# Substitutions in a nanobody directed against dihydroorotase

The target is dihydroorotase from Flavobacteriaceae.

Target sequence: MKTTIFTLLMCCFLSFSNYSQIASDQVKVGDTFTIAKVKMDNYEHIKFPRKNFIIKRGGIATYQNIVNQKVEITSLEEKKDGKIEATIQLKNGKYFFKSHKYIKVNLDEALKEKELI

Starting nanobody, numbered sequentially along the chain: DVQLVESGGGLVQAGGSLRLSCAASGFTFSRVVTYWGRQAPGKGREWVSGIGLRGGKTYYASSVKGRFTISRDNAKNTLYLQMNNLKPEDTALYYCATNQAPQSDDRTVHQYWGQGTQVTVSS

The two are predicted to dock like this:
């Protein structure tokens, strides 16, 4: 019983350690990621604009053409609070929502919460 | 204004070494990534090496891994590239670059690079 539980925990820790190897300090400009599907399109760490700002720019506020799309890192900056902020663009050359070429991302958090994969 | 000024290039025989420097100004060097690229005659620009913001992880193109070493000195706002065991195919204009995303403008990402420093490796 205890040995089996300990082995399971070690496997979980190894899997979690593999995710930590993708931390933002191991990311460079040009790297590719995929926008994952999240519950109700509620992204906390990919800083998609609010619907009213999308519409104001003549965009279409739908996530259908964004979920599962490949993105490329275009810049990386450490903010004053120590968080790493990335800028991403769609690899297919299109704009997010037809209105925004670049989106900012709290990169460590987006990777940890699997908003980017 | 963002400025990147490369130095340390020159003519060297195959198997030799050079150390390149990139002096950065006009931005907070310690907070943004800066990287090395090169352009050989008649070819497009090739990414060569990058380094994490805090000097953590280093990255290399497969063609230079094991021979080149990148480093940064945030106190001097300077990026370095130590090039060892140089080969004639390393002959290129070497430049440093940085990508800037203005905080108040979500429509642009600017790539800045210096004029470069020539590295020529003779047989």
């Amino acid at each position: 019983m205890k040995t089996t539980i300990f082995t399971l925990l070690m496997c979980c820790f190894l899997s979690f350690s593999n995710y930590s190897q993708i931390a933002s300090d191991q990311v460079k400009v040009g790297d590719t990621f995929t926008i994952a599907k999240v519950k109700m399109d509620n992204y906390e760490h990919i800083k998609f604009p609010r619907k009213n700002f999308i519409i104001k720019r003549g965009g279409i506020a739908t996530y259908q053409n964004i979920v599962n799309q490949k993105v490329e890192i275009t810049s990386l900056e450490e903010k004053k609070d120590g968080k790493i902020e990335a800028t991403i663009q769609l690899k297919n050359g299109k704009y997010f929502f037809k209105s925004h070429k670049y989106i900012k991302v709290n990169l460590d958090e987006a990777l940890k919460e699997k908003e980017l994969i | 204004d963002v400025q990147l000024v490369e130095s340390g290039g020159g003519l060297v025989q195959a198997g030799g070494s050079l150390r390149l420097s990139c002096a950065a100004s006009g931005f907070t060097f310690s907070r943004v990534v800066t990287y090395w690229g090169r352009q050989a005659p008649g070819k497009g620009r090739e990414w060569v090496s990058g380094i994490g913001l805090r000097g953590g992880k280093t990255y290399y193109a497969s063609s230079v891994k094991g021979r080149f070493t990148i480093s940064r000195d945030n106190a001097k706002n300077t990026l370095y590239l130590q090039m060892n065991n140089l080969k004639p195919e390393d002959t290129a204009l070497y430049y440093c670059a940085t990508n800037q995303a203005p905080q108040s403008d979500d429509r642009t990402v600017h790539q800045y690079w210096g004029q470069g420093t020539q590295v020529t490796v003779s047989s």

All structures and effects on binding are computed, and none has been tested experimentally.

## 1. Phe29Val and Lys57Tyr

In the starting binder, Phe29 in CDR1 has no stable target contact, while Lys57 in CDR2 rests against target Gln26. The substitutions leave the binder's predicted hold far tighter, and both are carried forward.

Val29 also lacks a stable contact, but Tyr57 lies against target Ile22, Asp25 and Gln26 and hydrogen-bonds to Gln26. Its broad ring probably covers this patch better than a flexible lysine, although neither substitution is tested alone.

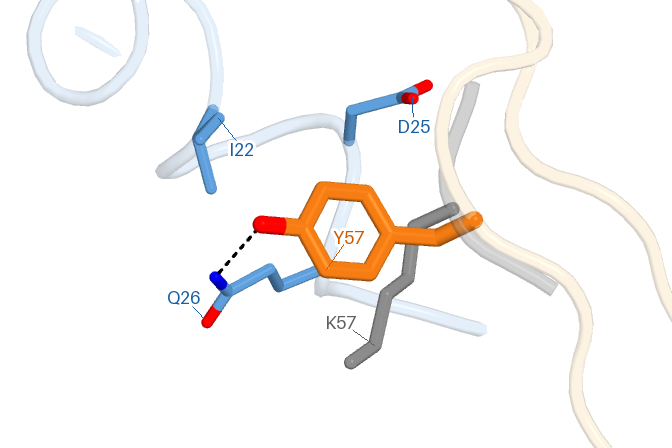
Lys57Tyr, with the old side chain gray, the new one orange, and target Ile22, Asp25 and Gln26 blue. These views use one predicted model apiece and draw its polar contacts as dashes; only those that persist from model to model count as bonds in the text.

## 2. Gln100Leu and Thr108Glu

In CDR3, Gln100 grazes target Ser75 and Thr108 grazes target Tyr102. Replacing them leaves a weaker predicted binder than the best design so far.

Leu100 has no lasting contact, Glu108 only brushes target Tyr102, and binder Val33 loses its packing against target Val29 and Ser75. That indirect loss may explain the decline.

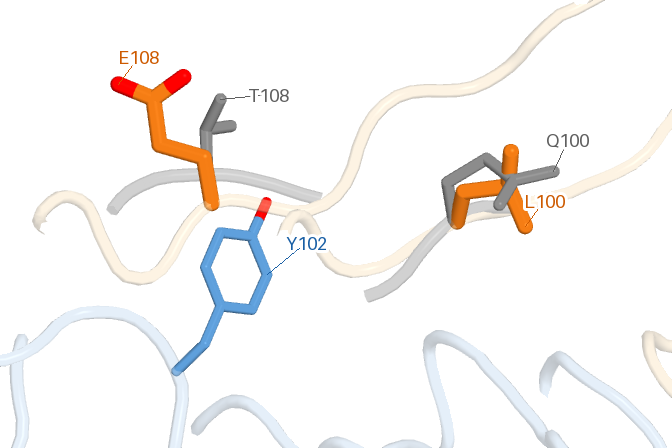
Gln100Leu and Thr108Glu, with target Tyr102.

## 3. Asp105Trp

Asp105 in CDR3 has no consistent target partner. Tryptophan here is expected to put the binder about on par with the best design so far, and is not kept. It finds no partner either, so its bulk probably adds little to the interface.

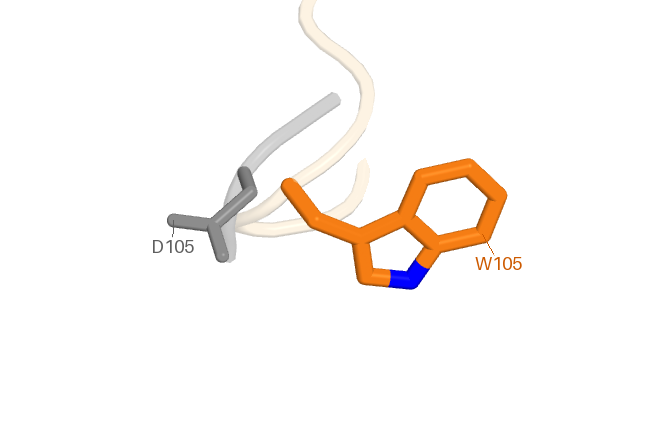
Asp105Trp, with no target residue near enough to draw.

## 4. Val33Ser and Tyr57Lys

Val33 in CDR1 sits against target Val29, Ser75 and Leu76, with a backbone hydrogen bond to Leu76; binder Tyr57 covers target Ile22, Asp25 and Gln26. Built from the best design so far, this variant is predicted to be much the weaker binder.

Ser33 hydrogen-bonds to the target's Leu76 backbone but packs against that residue alone, and Lys57 scarcely reaches target Asp25 and Gln26. Lost packing at the two sites plausibly outweighs the added polar contacts.

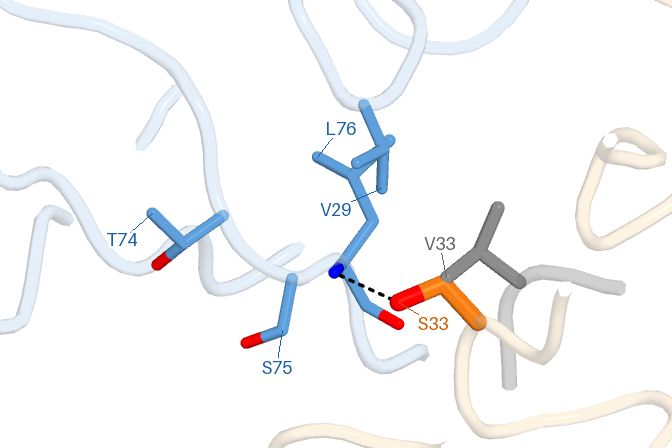
Val33Ser, with target Val29, Thr74, Ser75 and Leu76.

## 5. Gly52Ser

Gly52 in CDR2 lightly touches target Asp25. In silico, serine appears to make little difference to binding, so glycine stays.

Ser52 hydrogen-bonds to target Asp25, but binder Tyr57 loses its contact with target Ile22 and its hydrogen bond to Gln26. Such gains and losses may cancel.

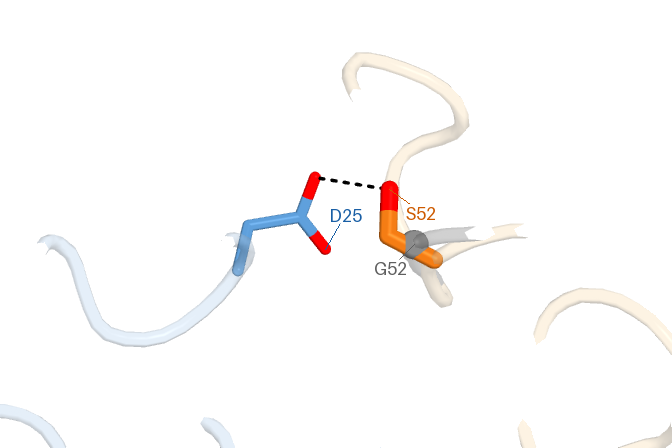
Gly52Ser, with target Asp25.

## 6. Leu53Ile

Leu53 in CDR2 nestles against target Leu76, Glu77 and Ile84. The computed change in binding for this substitution is a decrease.

Ile53 retains the first two contacts but loses target Ile84, and binder Tyr57 loses its hydrogen bond to target Gln26. Branching nearer the backbone probably suits this hydrophobic patch less well.

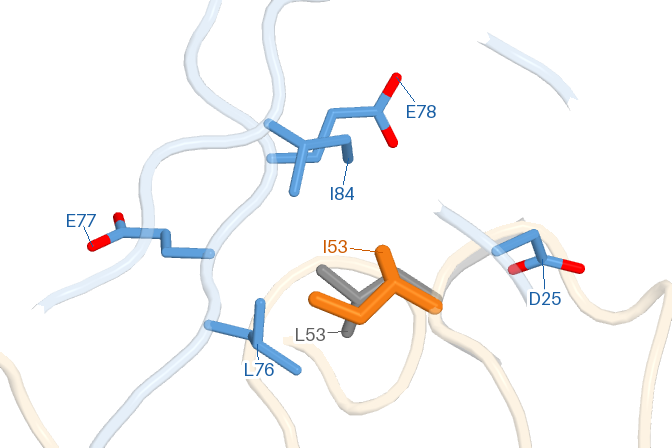
Leu53Ile, with target Asp25, Leu76, Glu77, Glu78 and Ile84.

## 7. Val33Pro and Tyr57Arg

Binder Val33 pairs with the backbone of target Leu76, while binder Tyr57 covers the patch around target Gln26. The substitutions leave the modelled hold looser than that of the best design so far.

Pro33 packs only against target Leu76, and Arg57 only against target Gln26. Proline lacks the amide hydrogen used in backbone pairing, which may compound the loss of the aromatic ring.

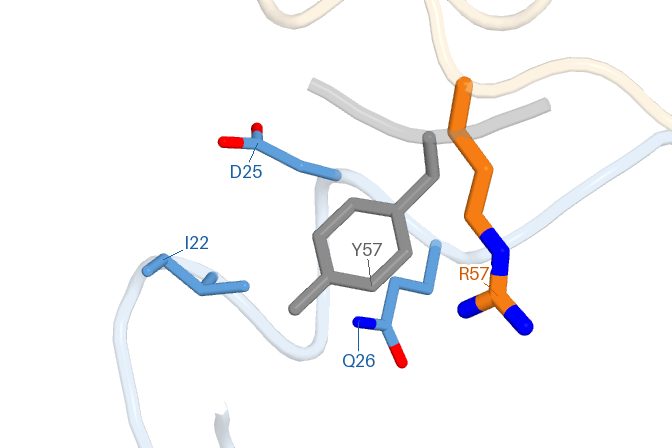
Tyr57Arg, with target Ile22, Asp25 and Gln26.

## 8. Tyr59Phe and Thr108Glu

Tyr59 in CDR2 hydrogen-bonds to the target backbone at Asp25 and Gln26 and leans on Gln26 and Lys28; binder Thr108 skims target Tyr102. This step leaves a stronger predicted binder, and both substitutions are carried forward.

Phe59 keeps the packing without the hydrogen bonds, and Glu108 forms a salt bridge with target Lys101. The bridge may help, but it is absent with the same glutamate in step 2, and neither substitution can take sole credit.

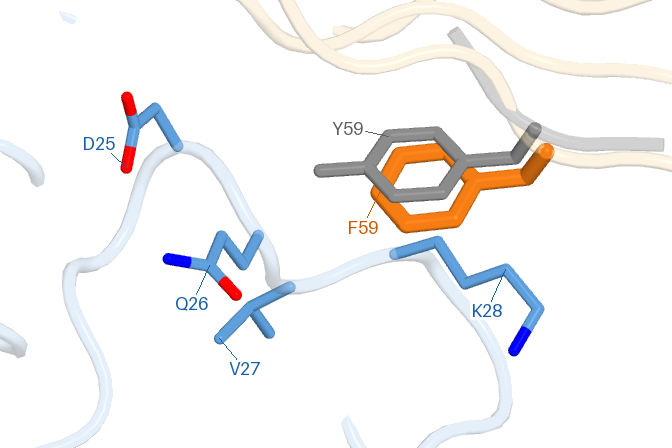
Tyr59Phe, with target Asp25, Gln26, Val27 and Lys28.

## 9. Leu53His and Arg54Lys

Binder Leu53 contacts target Leu76, Glu77 and Ile84. Its neighbour Arg54 touches target Ile84, hydrogen-bonds to the Gly82 backbone and forms a salt bridge with target Asp108. The substitutions are expected to make binding inferior to that of the best design so far.

The pose shifts, and both new residues make backbone hydrogen bonds to target Glu78. Neither packs against target Ile84, suggesting that this packing helps to seat CDR2.

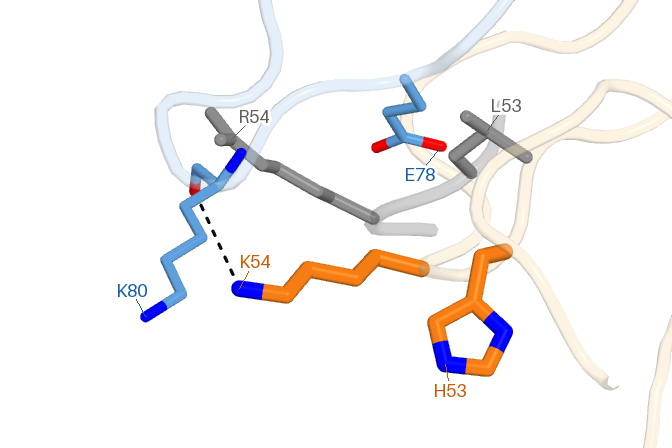
Leu53His and Arg54Lys, with target Glu78 and Lys80 and the old binder laid onto the new pose.

## 10. Ser104Asp

Ser104 in CDR3 makes no persistent target contact. Derived from the best design so far, the variant is predicted to bind about equally well, and is not retained. Asp104 likewise has no partner, which probably explains the tolerance.

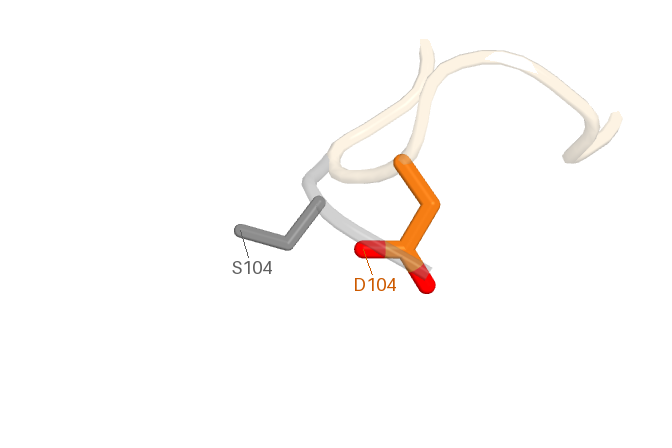
Ser104Asp, with no target residue close enough to show.

## 11. Tyr57Asp and Pro102Leu

Binder Tyr57 lies on target Asp25 and Gln26; Pro102 in CDR3 meets target Thr87 and Tyr102 and makes a backbone hydrogen bond to target Lys104. Computationally, the pair appears to be a large setback for binding.

Asp57 hydrogen-bonds to target Gln21 but brings a negative charge beside target Asp25, while Leu102 merely brushes target Lys104. Repulsion and lost packing could both contribute.

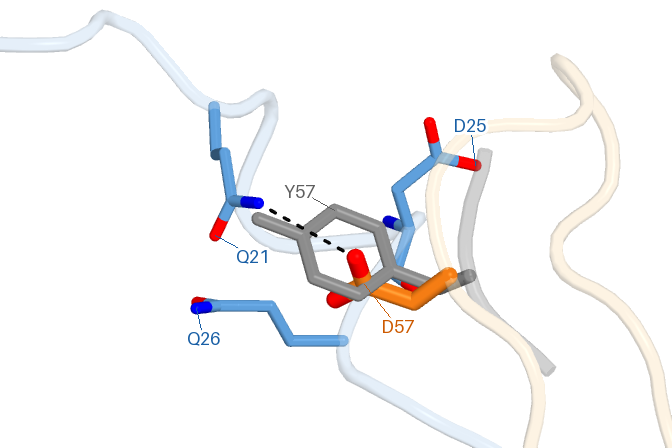
Tyr57Asp, with target Gln21, Asp25 and Gln26.

## 12. Val33Pro and Tyr57Arg

The substitutions of step 7 recur, now alongside Phe59 and Glu108, replacing binder residues that contact target Val29, Ser75 and Leu76, and Asp25 and Gln26, respectively. The predicted change in binding is a large decrease.

The variant cannot be placed reliably on the target, so its contacts offer no explanation.

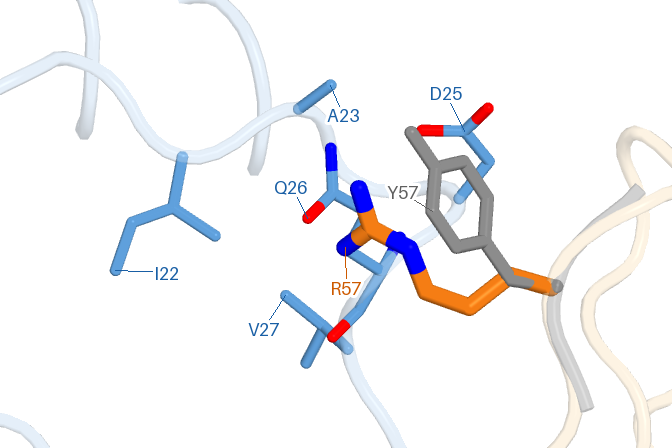
Tyr57Arg laid onto the earlier design's pose, with target Ile22, Ala23, Asp25, Gln26 and Val27.

## 13. Tyr57Leu and Glu108Arg

Binder Tyr57 engages target Asp25 and Gln26, and binder Glu108 pairs with target Lys101. The substitutions leave the predicted hold far looser than that of the best design so far.

Leu57 keeps the packing but not the hydrogen bond to target Gln26, and Arg108 only grazes target Tyr102. Reversing the charge removes the salt bridge, a likely cost that cannot be separated from losing the ring.

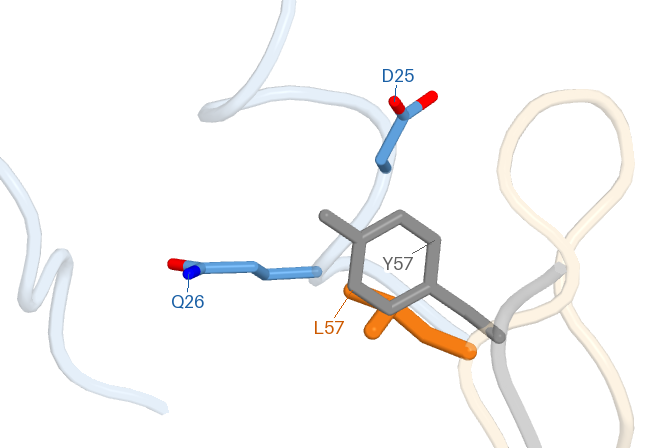
Tyr57Leu, with target Asp25 and Gln26.

## 14. Phe59Lys and Arg107Glu

Binder Phe59 rests on target Gln26 and Lys28, while Arg107 in CDR3 lies against the like-charged target Arg57. Replacing both leaves a far weaker predicted binder.

Lys59 keeps its packing partners and adds a salt bridge to target Asp31; Glu107 brushes target Tyr102 without pairing with Arg57. Despite small losses at binder Val33 and Tyr57, the contacts do not readily explain so large a decline.

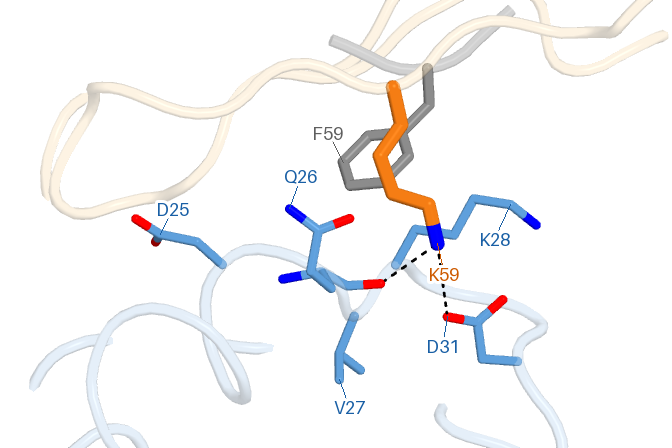
Phe59Lys, with target Asp25, Gln26, Val27, Lys28 and Asp31.

## 15. Phe59Ile and Ala101Gln

Binder Phe59 contacts target Gln26 and Lys28, and Ala101 in CDR3 lightly touches target Ser75, Glu77, Thr87 and Lys104. In predicted binding, the pair makes the variant far inferior to the best design so far.

No reliable pose emerges. Crowding at position 101 or loss of the ring at 59 might be responsible, but both are conjecture.

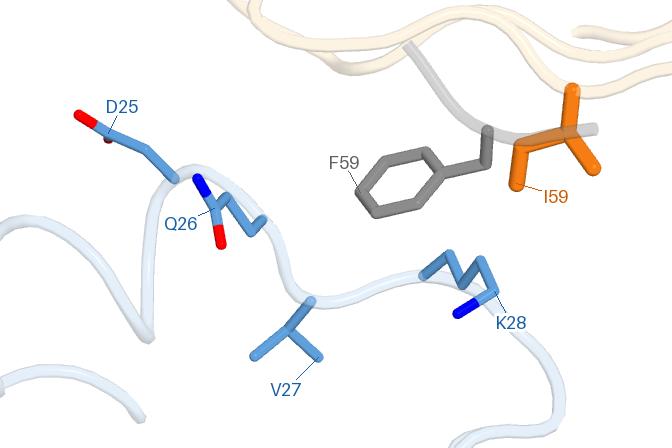
Phe59Ile, with target Asp25, Gln26, Val27 and Lys28.

## 16. Phe59Tyr and Asn99Ser

Binder Phe59 lies against target Gln26 and Lys28; Asn99 in CDR3 hydrogen-bonds to the target's Thr74 backbone and touches Ser75. Built from the best design so far, this variant is modelled as much the weaker binder.

Tyr59 regains hydrogen bonds to the target backbone, and Ser99 keeps the asparagine's contacts. The cost may be indirect: binder Val33 loses target Val29 and Ser75, and binder Val109 loses target Thr87.

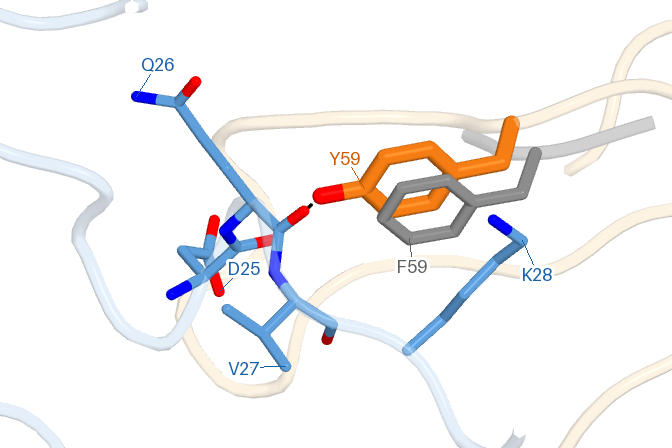
Phe59Tyr, with target Asp25, Gln26, Val27 and Lys28.

## 17. Tyr57Arg and Asn99Met

Binder Tyr57 contacts target Asp25 and Gln26, and binder Asn99 contacts target Thr74 and Ser75. Assessed in silico, the substitutions appear to weaken binding greatly. The modelled complex is too uncertain to show why.

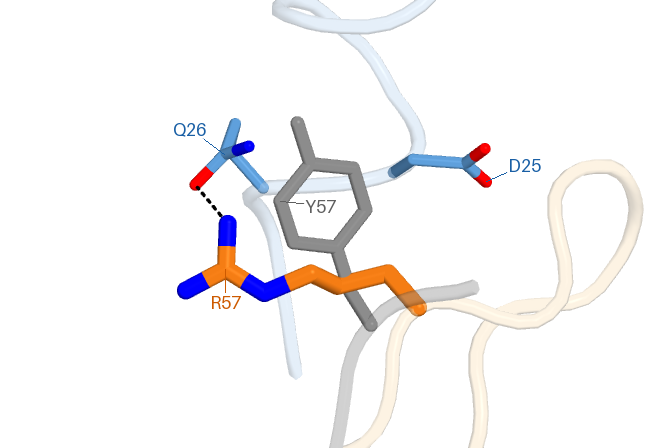
Tyr57Arg, with target Asp25 and Gln26.

## 18. Arg107Gly

Binder Arg107 presses against target Arg57, bringing two positive charges together. The computed change in binding is an increase, and the substitution is kept.

Gly107 only skims target Tyr102, but binder Asp105 gains a backbone hydrogen bond to target Arg57, and binder Asn99 reaches target Val29. Relief of repulsion is a plausible cause. Loop flexibility may also matter, since glutamate removes the positive charge too, yet fares poorly alongside Phe59Lys.

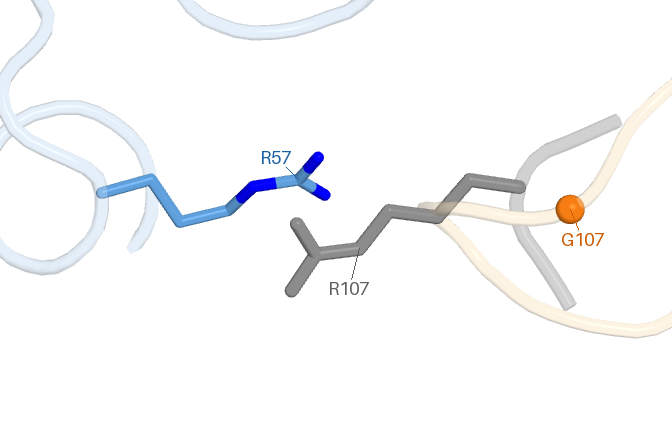
Arg107Gly, with target Arg57.

## The best design and what the target favors

The best design overall carries Phe29Val, Lys57Tyr, Tyr59Phe, Arg107Gly and Thr108Glu. It is predicted to bind far better than the start, with a confidently modelled interface.

Final sequence: DVQLVESGGGLVQAGGSLRLSCAASGFTVSRVVTYWGRQAPGKGREWVSGIGLRGGYTFYASSVKGRFTISRDNAKNTLYLQMNNLKPEDTALYYCATNQAPQSDDGEVHQYWGQGTQVTVSS

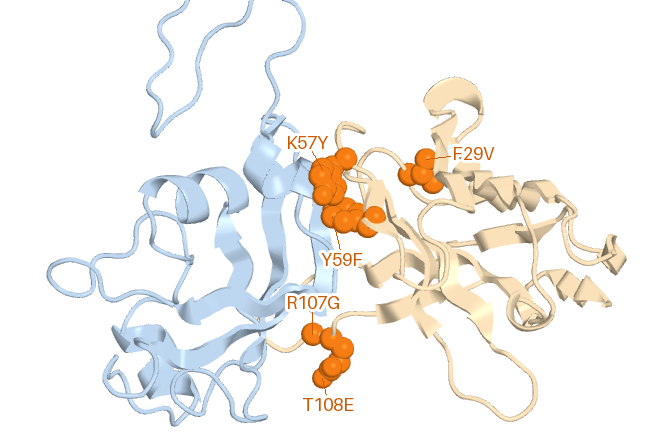
The final complex, with the target pale blue, the binder pale orange and side chains that differ from the start as orange spheres.

The predictions favor well-fitted hydrophobic side chains along the target strand around Leu76: valine at binder position 33, with its backbone free to pair, and leucine at 53, reaching target Ile84. Against target Asp25 to Lys28 they favor aromatic rings, tyrosine at 57 and phenylalanine at 59, while the CDR2 backbone hydrogen-bonds to target Asp25. In CDR3 they favor Asn99 beside target Thr74, Pro102 and Val109 against target Thr87 and Tyr102, glycine at 107, and an acidic residue at 108 facing target Lys101.

Most of these preferences rest on paired substitutions, and that for Val109 on contacts alone. With that caution, the predictions argue against serine or proline at binder position 33, isoleucine or histidine at 53, non-aromatic residues at 57 and 59, and positive charge near target Arg57 or Lys101. The side chains tried at binder positions 52, 104 and 105 make little predicted difference.